Researcher: The target is pyridoxamine 5'-phosphate oxidase from Micrococcales. The site spans a glutamate-rich helix and neighbouring strands, and the binder is a nanobody, with each chain numbered sequentially.

Target sequence: MTMTTPKMNIHDPNRAEAHGNPVTILSEEECWELAEQTNFARLGTFLDGEIYITPINIITDSGKIYFRTASGSKLTRLMIEEKVTVEFDRVEGGGAYSVNIHGVARLLTDSEEIAHAHSLNLEPWLHTEKIEFVEIIPTSSSGRRFRLGS

Starting nanobody: QVQLVESGGGLVQAGGSLRLSCAASGFPVSVYMMGWYRQAPGKQRELVAAISPFDDTKYGDSVKGRFTISRGNAKNTVYLQMNSLSVEDTAVYYCARGRPQSDDMTSPEGYDYWGQGTQVTVSS

In silico complex, binder last:
């Protein structure tokens, strides 16, 4: 058997040099600015050792995130465990971004706060008789931008 | 407060080059669609170049291969490199920011803020 080494990829200029930054980290400012551009997101809640991911419509105002929800399991989980994550992403052309905003959720019960949230023109997903408003105060965020298919 | 300020215009001989700059404040250029448009006297405003948050680019047919849009995120600035200029490139050049969540790179209705413009004049 001739002594041949496997073809090594260490000489591939495309692998070593072509895409030095296929992934970039988004700053806090960039993450928030993207949140201000977003209406559809996913809400992460946690209860009894299980993570639940559900769709929500969001709007941002004064550094906070708001959404409407009906009474149900999503709202019950928020009432028990207030720590939540809002995730949103966008895939477009040859790239994408993904953002997580961690925060503390609370049900709005004060009439002035409810009126304010109502004025933000949130779109409902479902018709229900009882609609609650939830405010999320962000505590941290992280995000990445990356190229697809290159 | 959103502001876009163009600079770098002026008089140039045909065949020459110019580099336009659009300094932005009030938002990071890195997460918006950004565009350059131009308007010659008596004509409608037309797309010159656009760049997406993912660095995808689009060019007007008459400038393809001669003009290059880029952004410098550290300086929060968008650039337009213009090479092989001809008299037909004489116009006021405008920088624009794309509307939130817009993916329409070509229509002026896809942009919500515009700069004051910078004049480019190409002499024969």
């Amino acid at each position: 058997m001739t002594m041949t080494t496997p073809k090594m990829n260490i000489h591939d200029p495309n692998r070593a040099e072509a895409h030095g930054n296929p992934v970039t980290i988004l700053s806090e400012e960039e993450c928030w600015e993207l949140a201000e551009q977003t209406n559809f997101a996913r809400l992460g809640t946690f209860l009894d050792g299980e993570i639940y991911i559900t769709p929500i419509n969001i709007i941002t105002d004064s550094g906070k995130i708001y959404f409407r929800t009906a009474s149900g399991s999503k709202l019950t989980r928020l009432m028990i465990e207030e720590k939540v994550t809002v995730e949103f992403d966008r895939v477009e052309g040859g790239g994408a971004y993904s953002v997580n905003i961690h925060g503390v959720a609370r049900l709005l019960t004060d009439s002035e706060e409810i009126a304010h949230a109502h004025s933000l023109n949130l779109e409902p997903w479902l018709h229900t008789e009882k609609i609650e408003f939830v405010e999320i105060i962000p505590t941290s965020s992280s995000g990445r931008r990356f190229r697809l298919g290159s | 407060q959103v502001q876009l300020v163009e600079s770098g215009g002026g008089l140039v001989q045909a065949g020459g080059s110019l580099r336009l700059s659009c300094a932005a404040s009030g938002f990071p250029v890195s997460v918006y669609m950004m565009g350059w448009y131009r308007q010659a006297p008596g004509k409608q405003r037309e797309l010159v170049a656009a760049i997406s948050p993912f660095d995808d680019t689009k060019y007007g047919d008459s400038v393809k291969g001669r003009f290059t849009i880029s952004r410098g995120n550290a300086k929060n600035t968008v650039y337009l490199q213009m090479n092989s200029l001809s008299v037909e490139d004489t116009a006021v050049y405008y920088c624009a920011r794309g509307r939130p969540q817009s993916d329409d790179m070509t229509s002026p209705e896809g942009y919500d803020y515009w700069g004051q413009g910078t004049q480019v004049t190409v002499s024969s």

Modeller: All structures and outcomes here are computed predictions, plausible but untested by experiment. Each candidate is compared with the template, the best design so far.

Researcher: In CDR1, binder Ser30 hydrogen-bonds to target Glu30 and, through its backbone, to target Arg145. What does p.Ser30Lys do?

Modeller: Predicted affinity falls, and no reliable pose emerges. Lysine complements glutamate's charge, but probably fits poorly where the small serine sits.

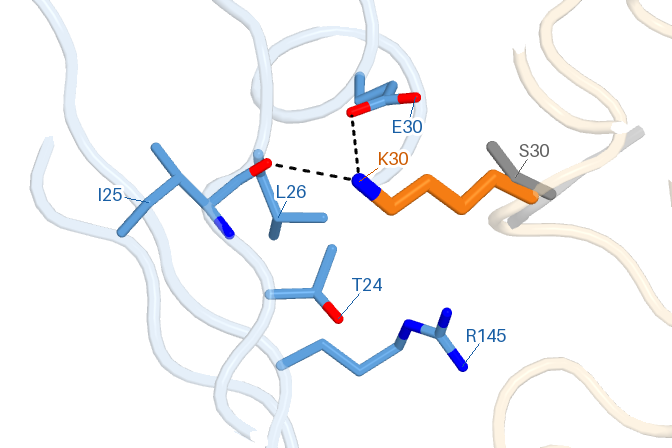
The p.Ser30Lys swap near target Glu30 and Arg145, with the old side chain gray, the new one orange and target residues blue. Each close-up shows one of several predicted models, with close polar atoms joined by dashes; the text follows the consensus of the predictions, so the two can differ.

Researcher: Binder Tyr32 lies against target Glu33 and Gln37, hydrogen-bonding to the former. What about p.Tyr32Phe?

Modeller: Predicted affinity falls, with the pose uncertain. Phenylalanine lacks only the hydroxyl, suggesting that its bond matters in this template.

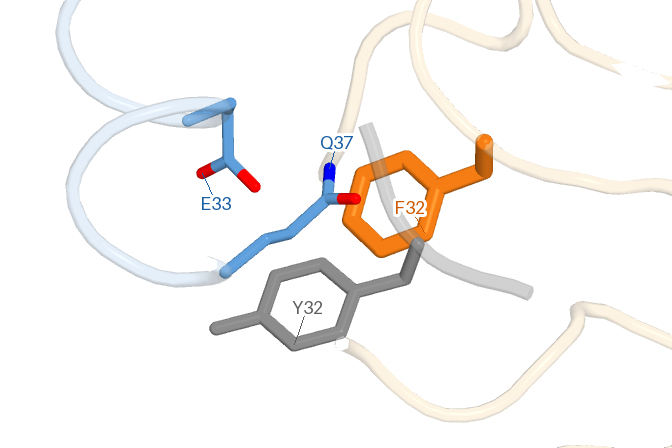
The p.Tyr32Phe swap beside target Glu33 and Gln37.

Researcher: And p.Ser30His, replacing the serine that bonds to target Glu30 and Arg145?

Modeller: This candidate's predicted affinity falls, and it cannot be placed confidently. Histidine can hydrogen-bond, but its ring may be too bulky here.

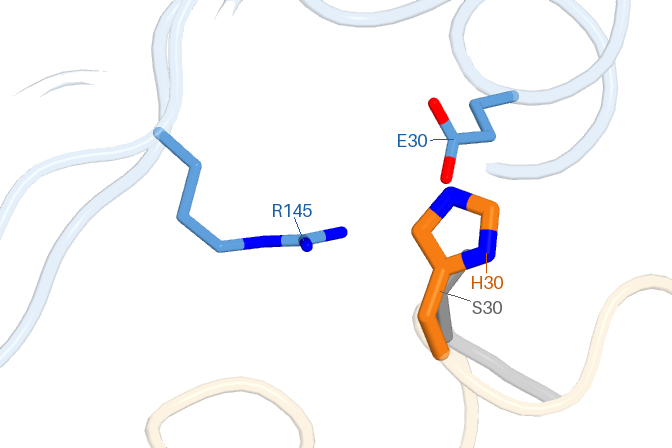
The p.Ser30His variant laid onto the template's pose, with target Glu30 and Arg145.

Researcher: In CDR2, binder Pro53 only grazes target Arg145. What follows from p.Pro53Gly?

Modeller: Predicted affinity holds about steady, so the template stays. Glycine's backbone hydrogen-bonds to Arg145, though added flexibility may offset that gain.

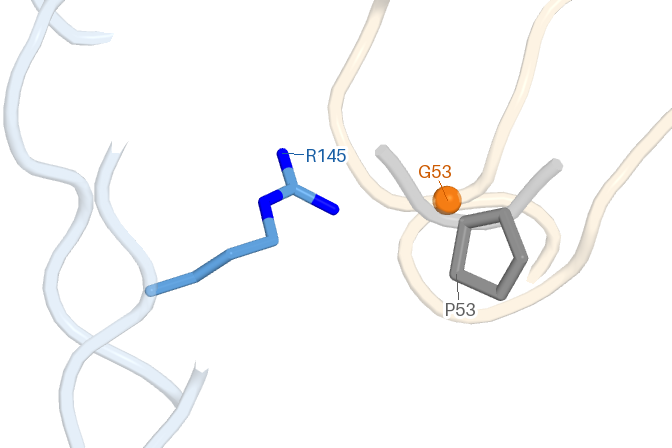
The p.Pro53Gly swap beside target Arg145.

Researcher: Binder Phe54 rests against target Glu92, Gly95, Ala96, Tyr97 and Arg145, its backbone bonding to Arg147. How does p.Phe54Ile fare?

Modeller: Predicted affinity falls, without a dependable pose. Isoleucine is hydrophobic too, but its branched shape probably cannot cover this patch as a flat ring does.

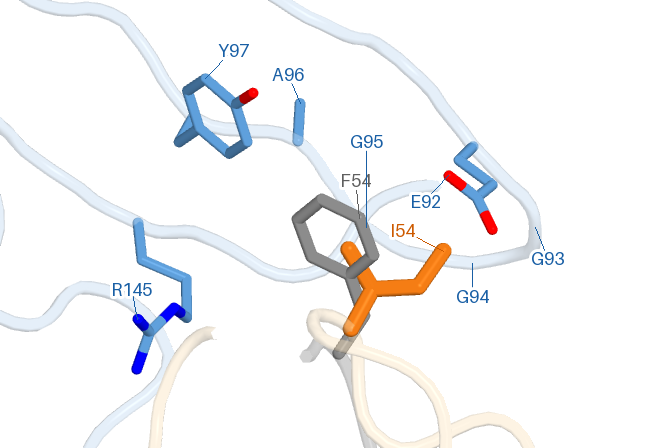
The p.Phe54Ile variant laid onto the template's pose, near target Glu92, Tyr97 and Arg145.

Researcher: Suppose p.Ser30Tyr replaces the serine facing target Glu30 and Arg145.

Modeller: There is a fall in predicted affinity, and the placement is unclear. Tyrosine keeps a hydroxyl, but likely holds it too far from the backbone to reproduce serine's bond.

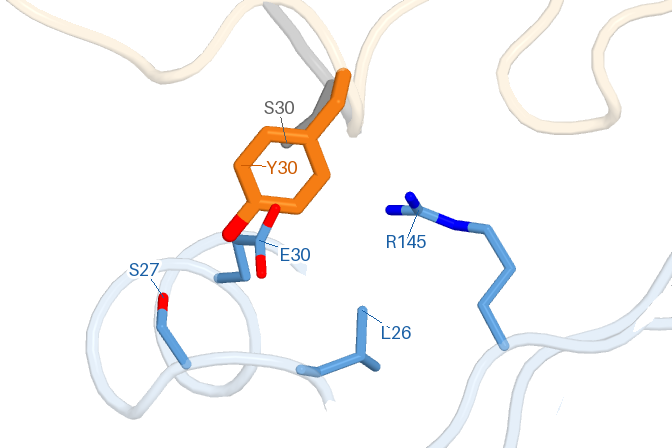
The p.Ser30Tyr variant overlaid on the template's pose, near target Glu30 and Arg145.

Researcher: Binder Val31 nestles against target Glu30, Glu33 and Leu34, with a backbone bond to Gln37. What of p.Val31Tyr?

Modeller: Predicted affinity falls, and no pose is trustworthy. Compact valine presumably suits a space against the helix that tyrosine would overfill.

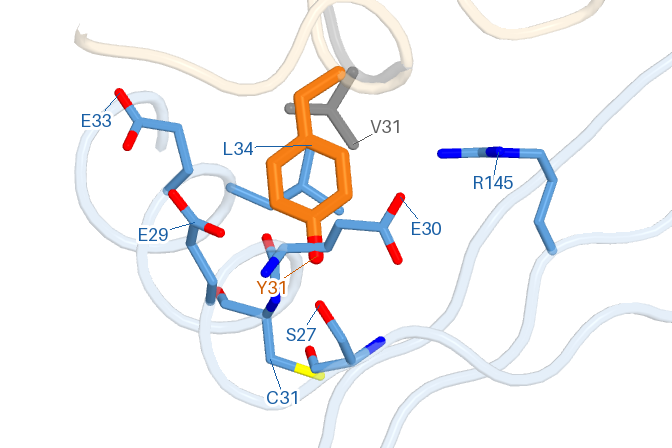
The p.Val31Tyr variant laid onto the template's pose, near target Glu30, Glu33 and Leu34.

Researcher: What if p.Ser30Glu puts an acid in place of the hydroxyl bonded to target Glu30?

Modeller: Affinity is predicted to fall, with no settled pose. The longer side chain may crowd the site, and the two glutamates could also repel.

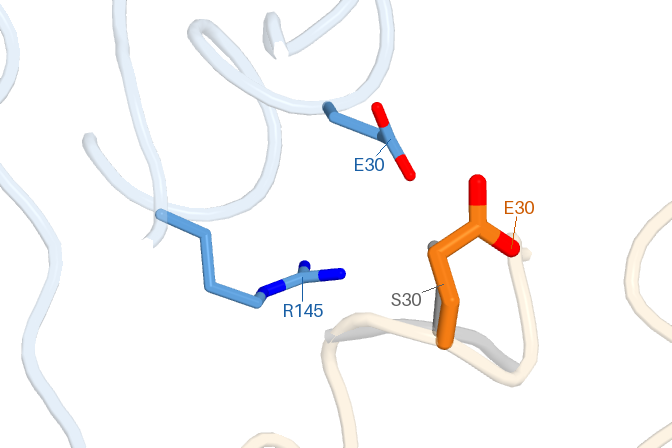
The p.Ser30Glu variant overlaid on the template's pose, with target Glu30 and Arg145.

Researcher: With p.Phe54Asn, a small amide replaces the ring lying against target Tyr97 and its neighbours. What happens?

Modeller: Predicted affinity is about unchanged, and the template stays. The nanobody docks differently, however: binder Asn54 contacts target Leu75 and Glu132 and hydrogen-bonds to Lys130 and Glu132. That says little about whether asparagine suits the original patch.

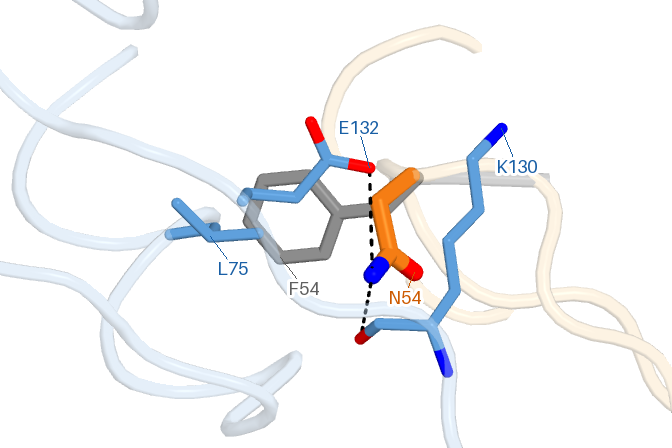
The p.Phe54Asn swap with the old binder laid onto the new pose, near target Leu75, Lys130 and Glu132.

Researcher: How about p.Ser30Arg, at the serine linking target Glu30 and Arg145?

Modeller: Predicted affinity falls, leaving the pose in doubt. Positive, negative and aromatic replacements all lose ground, which points to size and bond geometry more than charge.

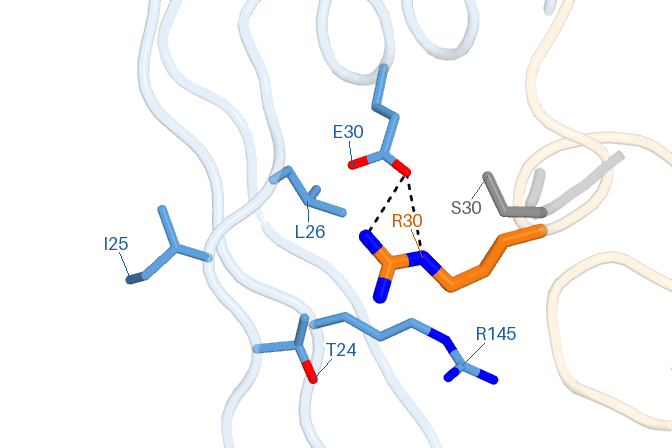
The p.Ser30Arg swap near target Leu26, Glu30 and Arg145.

Researcher: Binder Pro28 sits against target Glu30 and Glu33. What does p.Pro28Asp give?

Modeller: A fall in predicted affinity, with no convincing pose. The acidic helix probably repels the added carboxylate.

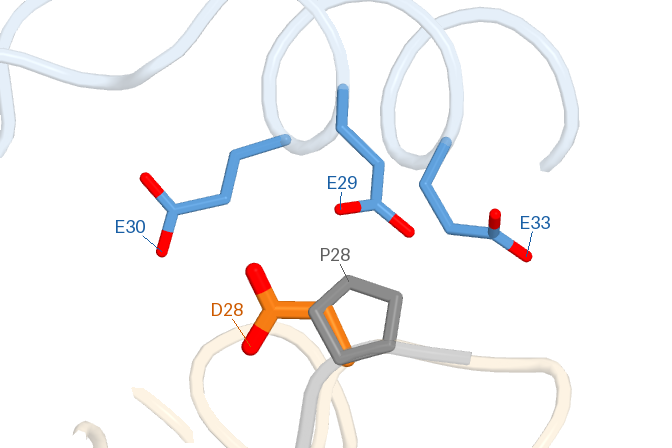
The p.Pro28Asp variant laid onto the template's pose, with target Glu29, Glu30 and Glu33.

Researcher: And p.Pro53Ile, at the proline that just brushes target Arg145?

Modeller: Predicted affinity rises sharply, and this candidate becomes the template. Binder Ile53 presses against target Tyr97 and makes a backbone hydrogen bond to Arg145. Glycine gains that bond without benefit, so the added hydrophobic contact is the likely difference.

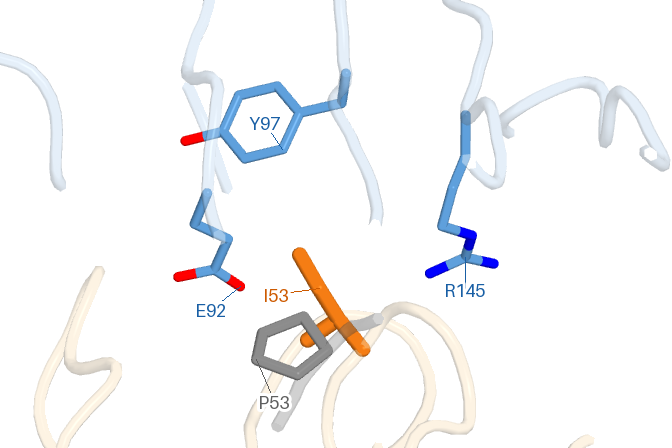
The p.Pro53Ile swap among target Glu92, Tyr97 and Arg145.

Researcher: Binder Phe54 still covers target Glu92, Gly95, Ala96, Tyr97 and Arg145. How does p.Phe54His compare?

Modeller: Against the new template, predicted affinity falls. Histidine keeps most of those contacts and the backbone bond to target Arg147, but loses Tyr97. Its smaller, more polar ring probably fills the patch less well.

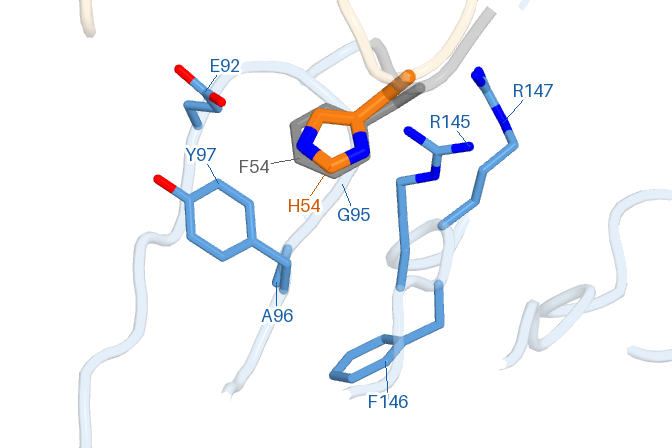
The p.Phe54His swap near target Glu92, Tyr97, Arg145 and Arg147.

Researcher: In this template, binder Pro28 touches target Glu29, Glu30 and Glu33. What about p.Pro28Thr?

Modeller: Predicted affinity rises, so the swap joins Ile53 in the template. Binder Thr28 hydrogen-bonds to target Glu33 through both side chain and backbone, offering donors that proline lacks. That apparently outweighs a cost: binder Val31 and Tyr32 lose their contacts with Glu33, including the tyrosine's hydrogen bond.

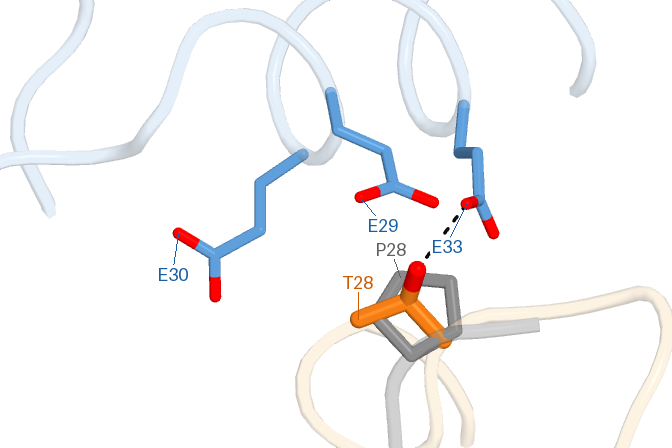
The p.Pro28Thr swap beside target Glu29, Glu30 and Glu33.

Researcher: Next door, binder Phe27 hardly reaches target Glu33. What comes of p.Phe27Arg?

Modeller: Predicted affinity falls, despite salt bridges to target Glu33 and Glu36. Binder Tyr32 regains its contacts with Glu33, and binder Thr28 now touches target Glu29, but the threonine's bonds to Glu33 disappear. The salt bridges may not repay that loss.

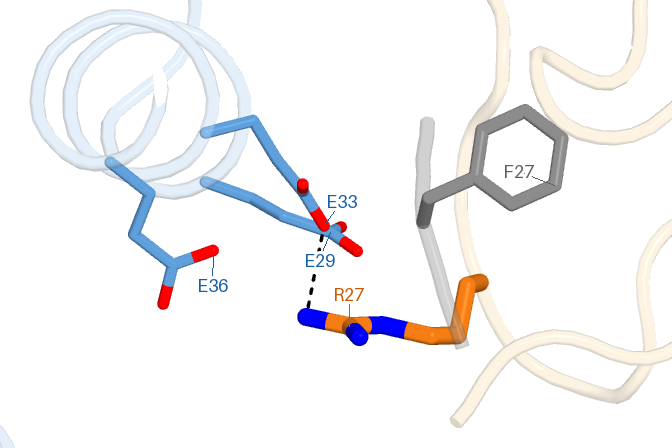
The p.Phe27Arg swap with the old binder laid onto the new pose, near target Glu29, Glu33 and Glu36.

Researcher: In CDR3, binder Asp103 lies near target Glu92, another negative charge. What does p.Asp103Ser do?

Modeller: Predicted affinity scarcely moves, and the template stays. Serine removes the like-charge pairing but only skims target Arg90 and Glu92, so the repulsion may have cost little.

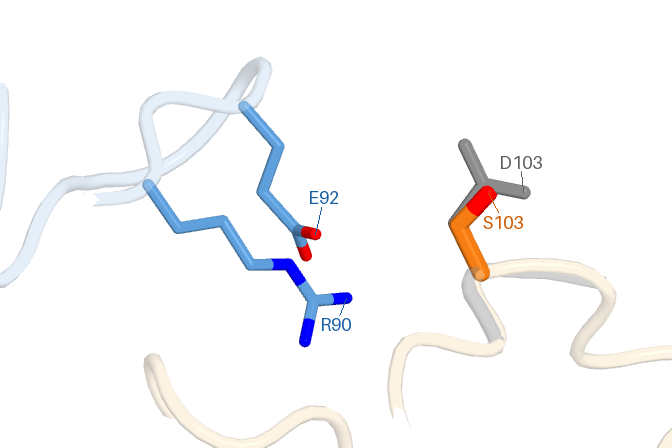
The p.Asp103Ser swap near target Arg90 and Glu92.

Researcher: Which candidate ranks highest overall?

Modeller: The one carrying p.Pro28Thr/p.Pro53Ile, with a confidently modelled interface and predicted affinity far above the starting design's.

Its sequence: QVQLVESGGGLVQAGGSLRLSCAASGFTVSVYMMGWYRQAPGKQRELVAAISIFDDTKYGDSVKGRFTISRGNAKNTVYLQMNSLSVEDTAVYYCARGRPQSDDMTSPEGYDYWGQGTQVTVSS

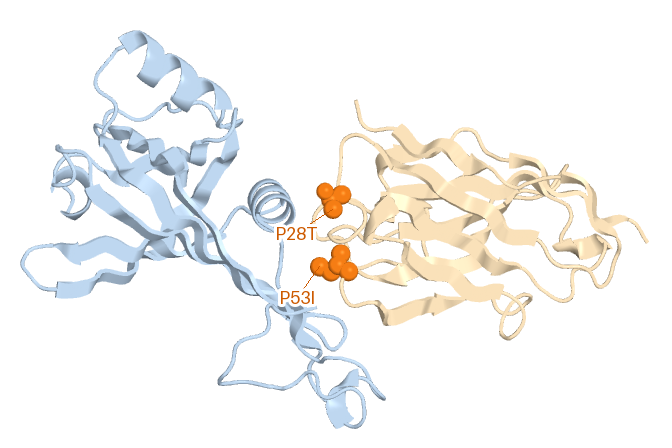
The whole final complex, with the target pale blue, the binder pale orange and the p.Pro28Thr/p.Pro53Ile side chains as orange spheres.

Researcher: What does this target want from a binder?

Modeller: Along the acidic helix, the predictions favor small, neutral hydrogen-bond donors: binder Thr28 for target Glu33 and binder Ser30 for target Glu30, with the binder's compact Val31 against target Leu34. On the strands, they favor hydrophobic cover, with the binder's branched Ile53 and aromatic Phe54 both meeting target Tyr97 while their backbones bond to Arg145 and Arg147. Binder Tyr32, Pro100 and Gln101 complete the interface around target Gln37.

The predictions argue against larger side chains at binder positions 30 and 31, an acid at 28, isoleucine or histidine at 54 and, at least in the starting design, removing the hydroxyl at 32. Opposite charge alone is a poor guide here, since the positive residues placed near the helix all lower predicted affinity.